# Fitting a minibinder to the helical face of RaiA

On the surface of RaiA, a bacterial ribosome-associated translation inhibitor, two helices and their adjoining loops form a patch of aromatic and oily side chains bordered by charged ones. A 92-residue minibinder is modelled covering this patch. All structures and binding effects described here are computed, with none measured in an experiment.

Target sequence: MSLHLTFNNMRQSEAVLDHVHQMFNELIKITDNKYPFHVRLNKEEDEKYHVGINCNFQSKQLVSNVDDANLYKALGKSIESIKNQVLKKSHKLRKPVR

Starting binder: HESKKERIKRLVKEAVEEVKKNKKNPRKVVEIFNKLKNELEKLGNVSSESFDEFYELLKEAGLARLFIYFFRLMFMGKSVEDVLEEFEKAMQ

Modelled complex:
């Protein structure tokens, strides 16, 4: 499996597991499942979550770290950051304007 | 007086029921999700547990796979048109 999840100071949730896997499907396709992604979800306190993602993509470390009061917001922002970095390195993407 | 948590529960339950009626119509589903997003944004500070409950209600209805489209609208800043395009492609 090219996706590695870590939950710190919080319960592992089926909802979160399913979302992380679904959201990474696009990234896995773009990277041909050649580069493992490490996702860390941390509850630092009530209403304070940290999501960190890293990947050694094409010999460069891609990193995102996002804090938010809402776990899903932190997760979404962190994944978007990683996706943008992957697409910049691959030179594949015209950015949609909206 | 309906508490904020009770209001959120009602809004998400109503959204799930409408999605069940319209599950084969991507535009309707995205519109329902966008309406829910706007209502939740008006309330502010909606907990992660409330979104877990929304997911579980969709899953109970056999619609867990649709949550990603709501997630993209609500948490990733995608436009209605972008999400609709993604959903329509997935149905091909």

The binder approaches mainly with helices 3 and 4. Its Phe51, Asp52, Phe71 and Phe75 gather around the target's Tyr72, while its Tyr55 lies against the target's Ala15, Asp18 and His19. Every mutation below is in the binder, and each variant is built from and compared with the best design so far, initially the starting binder.

## Around the target's Tyr72

Q: What happens with alanine in place of Lys59 and histidine in place of Phe75?

A: Predicted affinity falls sharply. Lys59, on helix 3, forms a salt bridge with target Glu14, and Phe75, on helix 4, rests against target Tyr72 and Lys73. The variant has no reliable docked position, so its contacts are unknown, but the lost charge and the more polar ring could both matter.

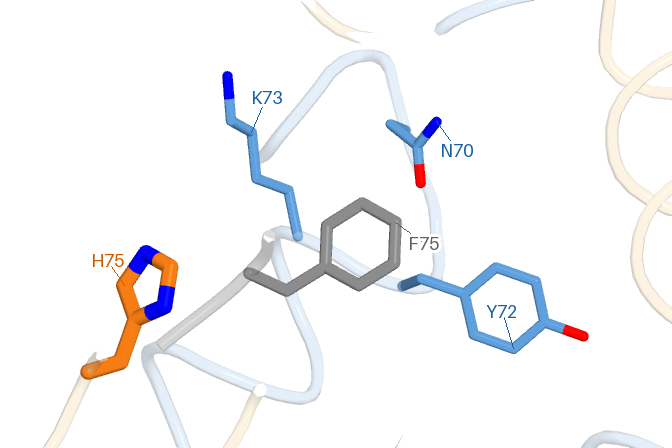
Histidine (orange) in place of Phe75 (gray), overlaid on the earlier pose, with target Asn70, Tyr72 and Lys73 in blue. Only one of the repeated predictions is pictured each time, with dashes for its possible hydrogen bonds; only those that persist from model to model count as bonds in the text.

Q: How about tyrosine in place of Ile68, leucine in place of Phe75 and glutamate in place of Asp82?

A: Computed binding goes down, and the binder's placement becomes uncertain. Ile68 on helix 4 meets target Met23, where tyrosine may be too bulky, while leucine keeps position 75 oily but gives up its ring. Asp82 on helix 5 only grazes target Arg98.

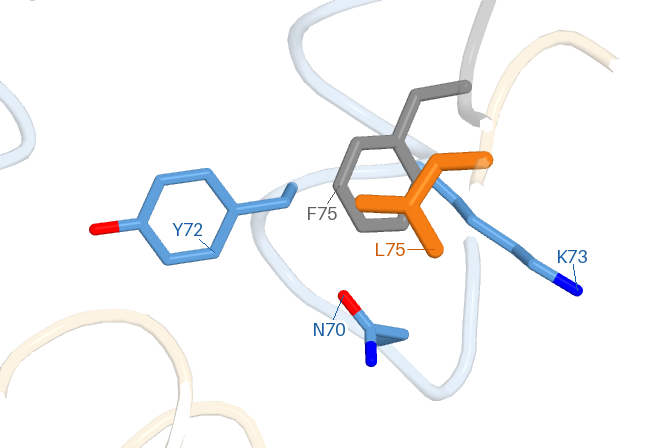
Leucine in place of Phe75, with target Asn70, Tyr72 and Lys73.

Q: What do valine in place of Phe51, alanine in place of Lys59 and glycine in place of Arg65 do?

A: They are predicted to be harmful. Valine shortens a helix 3 side chain that leans on target Tyr72, and alanine cannot pair with target Glu14. Arg65 hardly reaches target Gln22, though glycine might loosen helix 4. No dependable complex emerges to test these ideas.

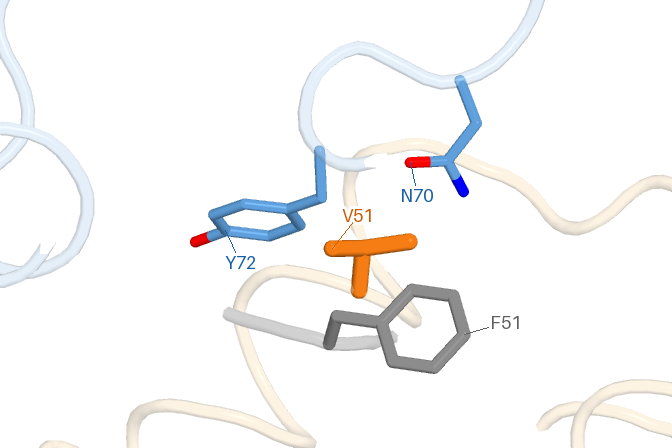
Valine in place of Phe51, overlaid on the earlier pose beside target Asn70 and Tyr72.

Q: And aspartate in place of both Phe51 and Phe71, with isoleucine in place of Lys78?

A: Predicted affinity is far lower, with no settled binding mode. Phe71 on helix 4 nestles among target Met23, Tyr72, Leu75 and Gly76. Burying a carboxylate there or at position 51 would probably be costly, since charged groups resist leaving water. Isoleucine also removes the loop charge that pairs with target Glu80.

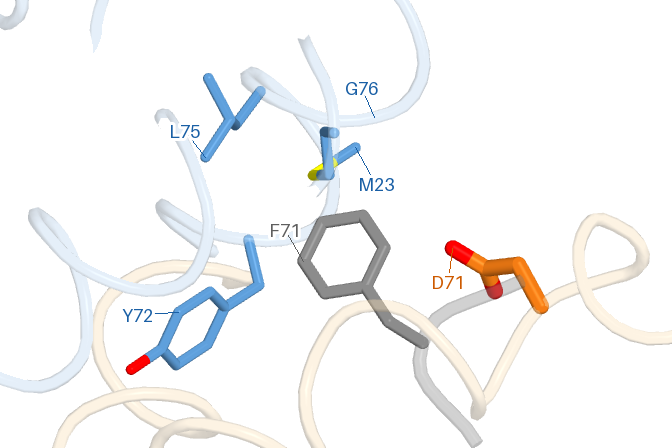
Aspartate in place of Phe71, overlaid on the earlier pose with target Met23, Tyr72, Leu75 and Gly76.

Q: What follows from leucine in place of Glu49 and proline in place of Phe51?

A: Computed binding goes down steeply, and the new contacts cannot be trusted. Glu49 has no lasting target partner, so proline is the likelier cause: it removes the ring beside target Tyr72 and lacks the backbone NH that helps hold a helix together.

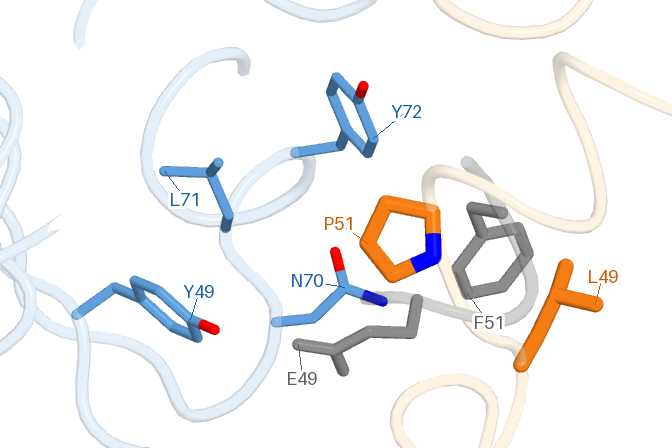
Proline in place of Phe51 and leucine in place of Glu49, with target Tyr49, Asn70, Leu71 and Tyr72.

## The edge beside the target's Gln22

Q: How does asparagine in place of both Ala64 and Arg65 fare?

A: The pair is predicted to be strongly deleterious, leaving the docking unresolved. Both original residues merely brush target Gln22, so contacts do not explain the result. Asparagine favors helices less than either, and may unsettle helix 4.

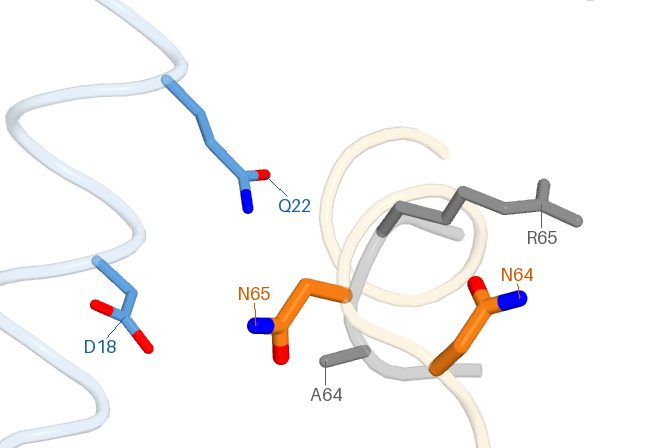
Asparagine in place of Ala64 and Arg65, overlaid on the earlier pose with target Asp18 and Gln22.

## Rings and hydrogen bonds at the target's Leu71 and Tyr72

Q: What about alanine in place of Asp52 and valine in place of Phe75?

A: Predicted affinity falls a long way. Asp52 on helix 3 lies against target Tyr72 and hydrogen-bonds to it. Alanine's side chain cannot make that bond, and valine offers less surface than phenylalanine. The hold on this tyrosine plausibly suffers, although no clear bound structure results.

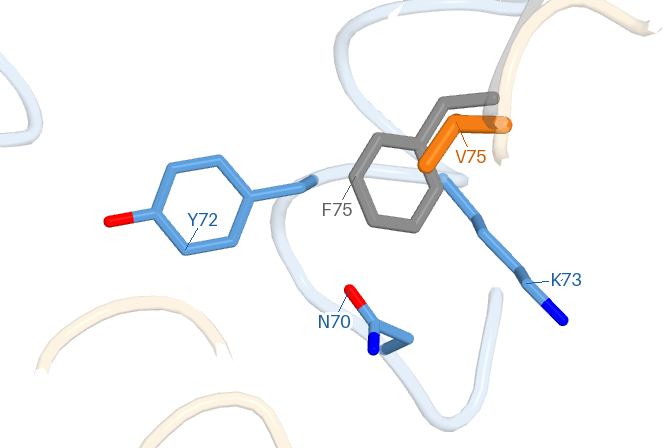
Valine in place of Phe75, with target Asn70, Tyr72 and Lys73.

Q: What comes of methionine in place of Phe51, glutamine in place of Phe75 and arginine in place of Lys78?

A: This variant is predicted to be very harmful, and it finds no convincing fit. Arginine preserves the charge facing target Glu80, which suggests the trouble lies in trading flat rings around target Tyr72 for flexible chains.

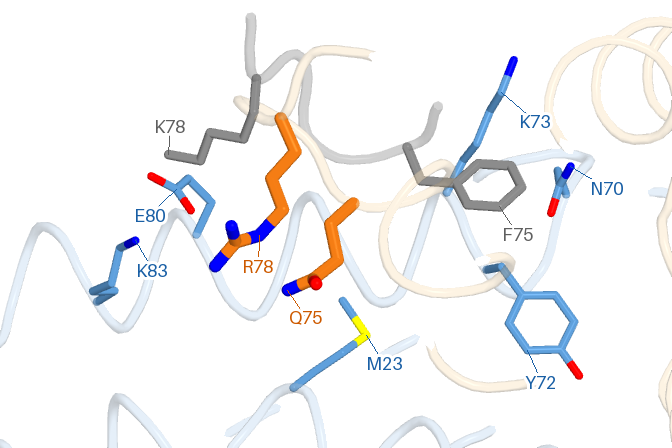
Glutamine in place of Phe75 and arginine in place of Lys78, with target Tyr72, Lys73, Glu80 and Lys83.

Q: What is the effect of threonine in place of Asp52, arginine in place of Tyr55 and serine in place of Phe75?

A: Computed binding goes down heavily, with no credible placement. Tyr55 on helix 3 covers target Ala15 and His19 and hydrogen-bonds to Asp18, a combination arginine may struggle to reproduce. The other mutations alter partners of target Tyr72, so separate parts of the interface change at once.

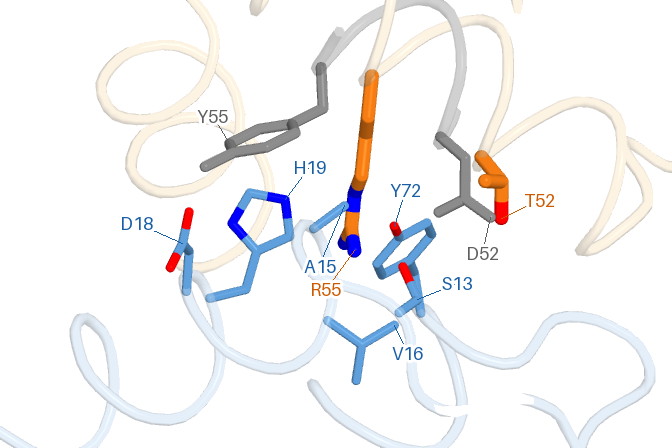
Arginine in place of Tyr55 and threonine in place of Asp52, overlaid on the earlier pose with target Ala15, Asp18, His19 and Tyr72.

Q: And leucine in place of both Ser48 and Phe75?

A: Predicted affinity is much lower, and the complex is poorly defined. Ser48 on helix 3 hydrogen-bonds to the backbone of target Leu71, which leucine's side chain cannot do. The earlier Leu75 variant loses less, hinting that Ser48 matters, but its other mutations blur the comparison.

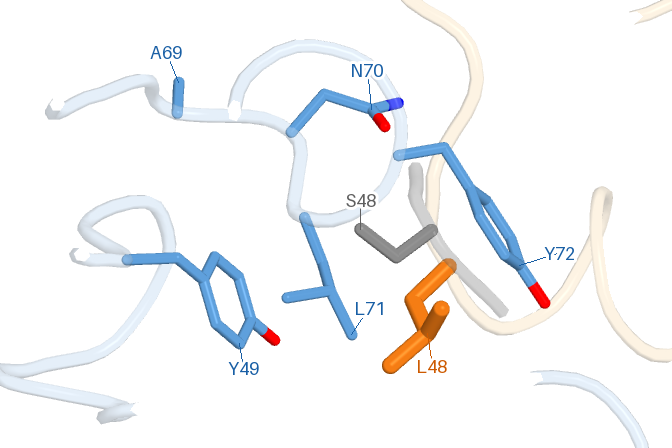
Leucine in place of Ser48, overlaid on the earlier pose with target Asn70, Leu71 and Tyr72.

## The rim at the target's Glu26

Q: What happens with phenylalanine in place of Val12 and lysine in place of Arg72?

A: Predicted affinity rises, and both mutations carry forward into the best design so far. On helix 4, Arg72 only skims target Glu26, whereas Lys72 forms a salt bridge with it. That pairing is a plausible cause. Position 12 on helix 1 has no stable target contact before or after, but might contribute through the binder's fold.

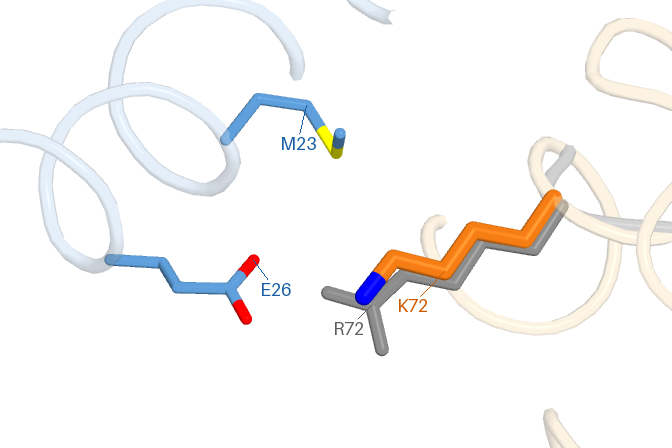
Lysine in place of Arg72, with target Met23 and Glu26.

## The target's Asn70 loop and its neighbors

Q: How do serine in place of Val46, alanine in place of Ser47 and isoleucine in place of Phe51 fare?

A: Together they are predicted to be highly deleterious, with no trustworthy docking. In the binder's loop, Val46 hydrogen-bonds through its backbone to target Asn70, which Ser47 just grazes. Serine could keep a backbone bond, so a changed loop shape or the missing ring at target Tyr72 may be responsible.

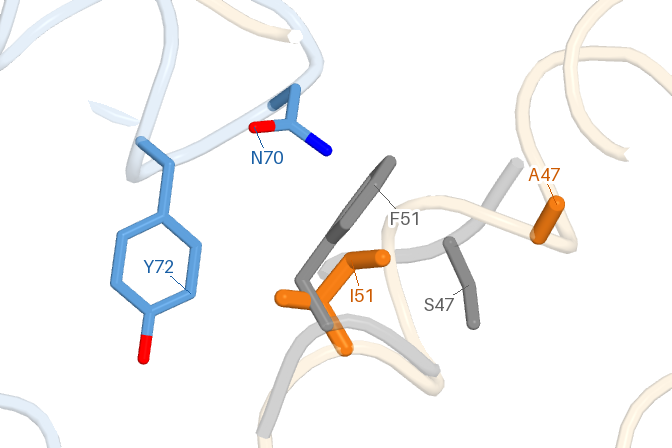
Isoleucine in place of Phe51 and alanine in place of Ser47, with target Asn70 and Tyr72.

Q: What about tyrosine in place of Phe67, asparagine in place of Phe75 and arginine in place of Lys89?

A: Predicted affinity falls steeply, and the bound arrangement is unclear. Phe67 on helix 4 touches target His19, while Lys89 on helix 5 has no regular target partner. Both receive similar side chains, making the small, polar asparagine at position 75 the main suspect.

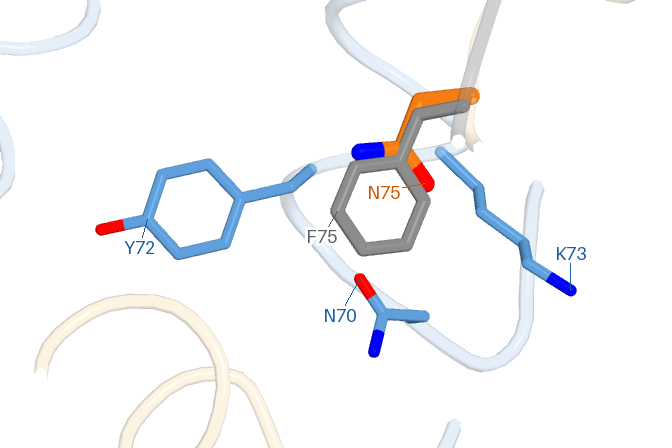
Asparagine in place of Phe75, with target Asn70, Tyr72 and Lys73.

Q: What results from phenylalanine in place of Ser48, methionine in place of Asp52 and asparagine in place of Lys72?

A: Computed binding goes down. Phe48 and Met52 both settle against target Val16 and Tyr72, but their predecessors' hydrogen bonds to target Leu71, Ser13 and Tyr72 disappear. Asn72 loses the bridge to target Glu26. Elsewhere, binder Glu49 gains a hydrogen bond to target Tyr49, while polar links to target Asp18 and Glu80 break. The added packing apparently fails to repay these losses.

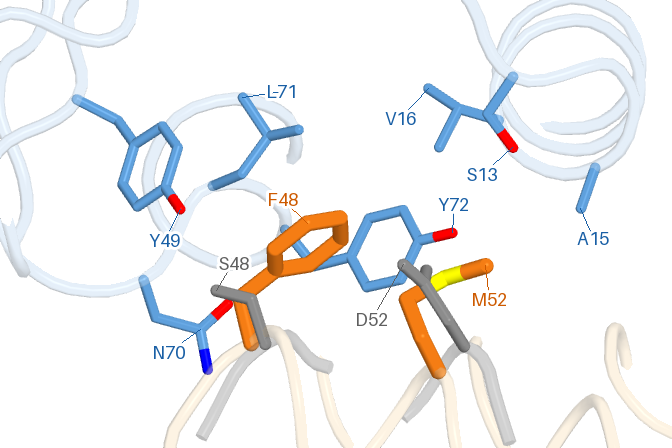
Phenylalanine in place of Ser48 and methionine in place of Asp52, with target Ser13, Val16, Leu71 and Tyr72.

## The flanks at the target's Glu14 and Glu80

Q: What do glutamate in place of Tyr55, lysine in place of Glu56 and alanine in place of Arg65 do?

A: Predicted affinity is far lower, and the binder cannot be placed reliably. Lysine should relieve the repulsion between Glu56 on helix 3 and target Glu14, and Arg65 has little contact to lose. Glu55, however, replaces a ring with a negative charge near target Asp18, which may outweigh any benefit.

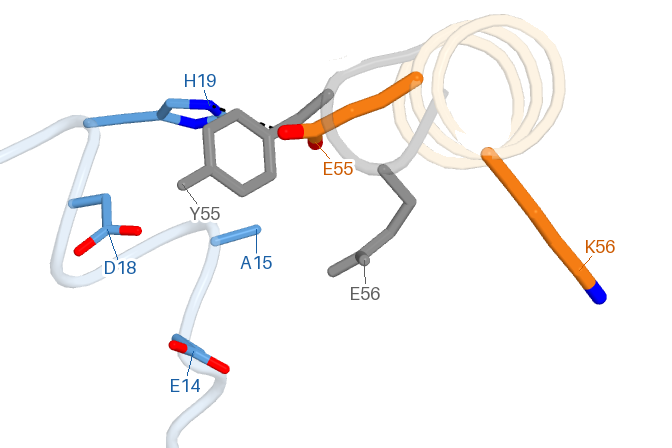
Glutamate in place of Tyr55 and lysine in place of Glu56, with target Glu14, Ala15, Asp18 and His19.

Q: How about glutamine in place of Glu56, glycine in place of Ala64 and glutamate in place of Lys78?

A: Computed binding goes up greatly, making this the best design so far. Neutral Gln56 hydrogen-bonds to target Glu14 where like charges previously faced each other. Gly64 makes a backbone hydrogen bond to target His19, perhaps because its small size allows a closer approach. Glu78 has no steady partner, giving up the bridge to target Glu80 but also the repulsion from target Lys83.

Nearby, binder Phe67 reaches target Ala15, and binder Lys72 hydrogen-bonds to target Asn25 and the Gln22 backbone, while some packing on target Gly76 and Glu80 is lost. No single mutation can take the credit.

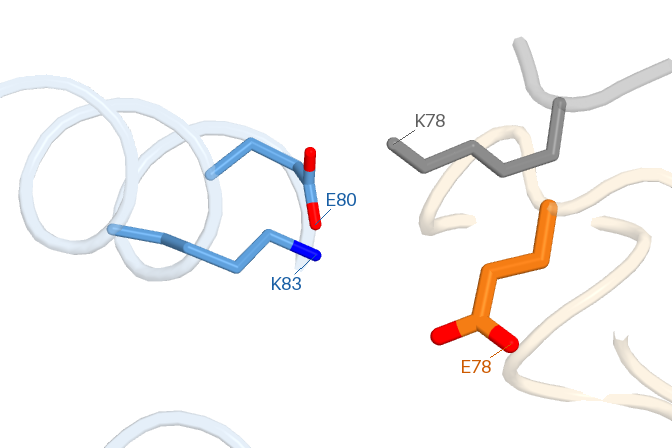
Glutamate in place of Lys78, with target Glu80 and Lys83.

Q: What happens with threonine in place of Phe51, histidine in place of Lys59 and tyrosine in place of Met76?

A: The combination is predicted to be strongly harmful. Thr51 still touches target Tyr72 but no longer Asn70, and His59 loses the salt bridge to target Glu14. In the binder's loop, Tyr76 exchanges contact with target Ile79 for Met23, Gly76 and Glu80. Binder Tyr55 slips off target Glu14 and His19, and binder Gln56 loses its hydrogen bond, suggesting that helix 3 sits less snugly.

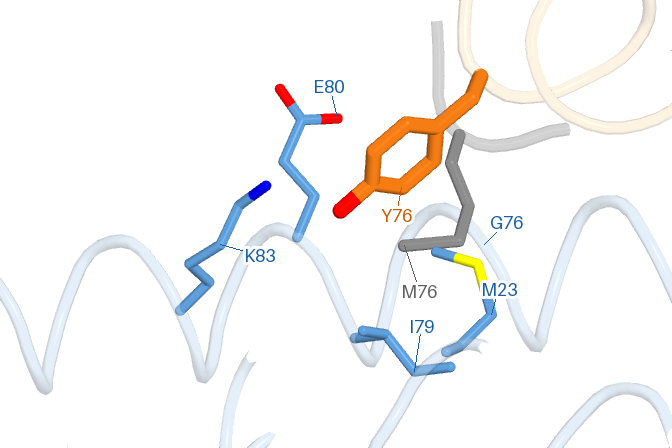
Tyrosine in place of Met76, with target Met23, Gly76, Ile79 and Glu80.

## The whole interface

The best design overall carries Phe12, Gln56, Gly64, Lys72 and Glu78, and its predicted affinity is far higher than the starting binder's. Its interface is modelled with confidence.

Final binder: HESKKERIKRLFKEAVEEVKKNKKNPRKVVEIFNKLKNELEKLGNVSSESFDEFYQLLKEAGLGRLFIYFFKLMFMGESVEDVLEEFEKAMQ

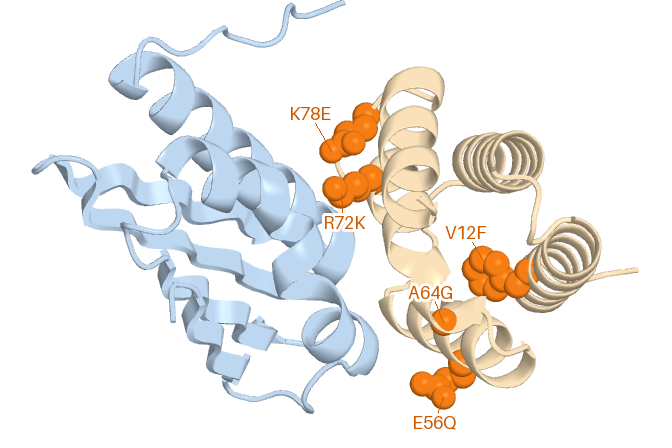
The final complex, with the target pale blue, the binder pale orange and side chains that differ from the start as orange spheres.

What does RaiA want from a binder? The predictions favor phenylalanines at binder positions 51, 71 and 75 around target Tyr72, supported by small hydrogen-bonding side chains at 48 and 52. They also favor tyrosine at 55 and hydrophobic residues at 67 and 68, covering the target helix from Ala15 to Met23. Along the edges, they favor neutral Gln56 and positive Lys59 beside target Glu14, tiny Gly64 near target His19, and Lys72 within reach of target Gln22 and Asn25.

Because the mutations come in groups, these preferences are inferences. The computed trends advise against shrinking the central rings or making them polar, trading hydrogen bonds for bulk, putting proline in an interface helix, and aiming negative charge at target Glu14 or Asp18.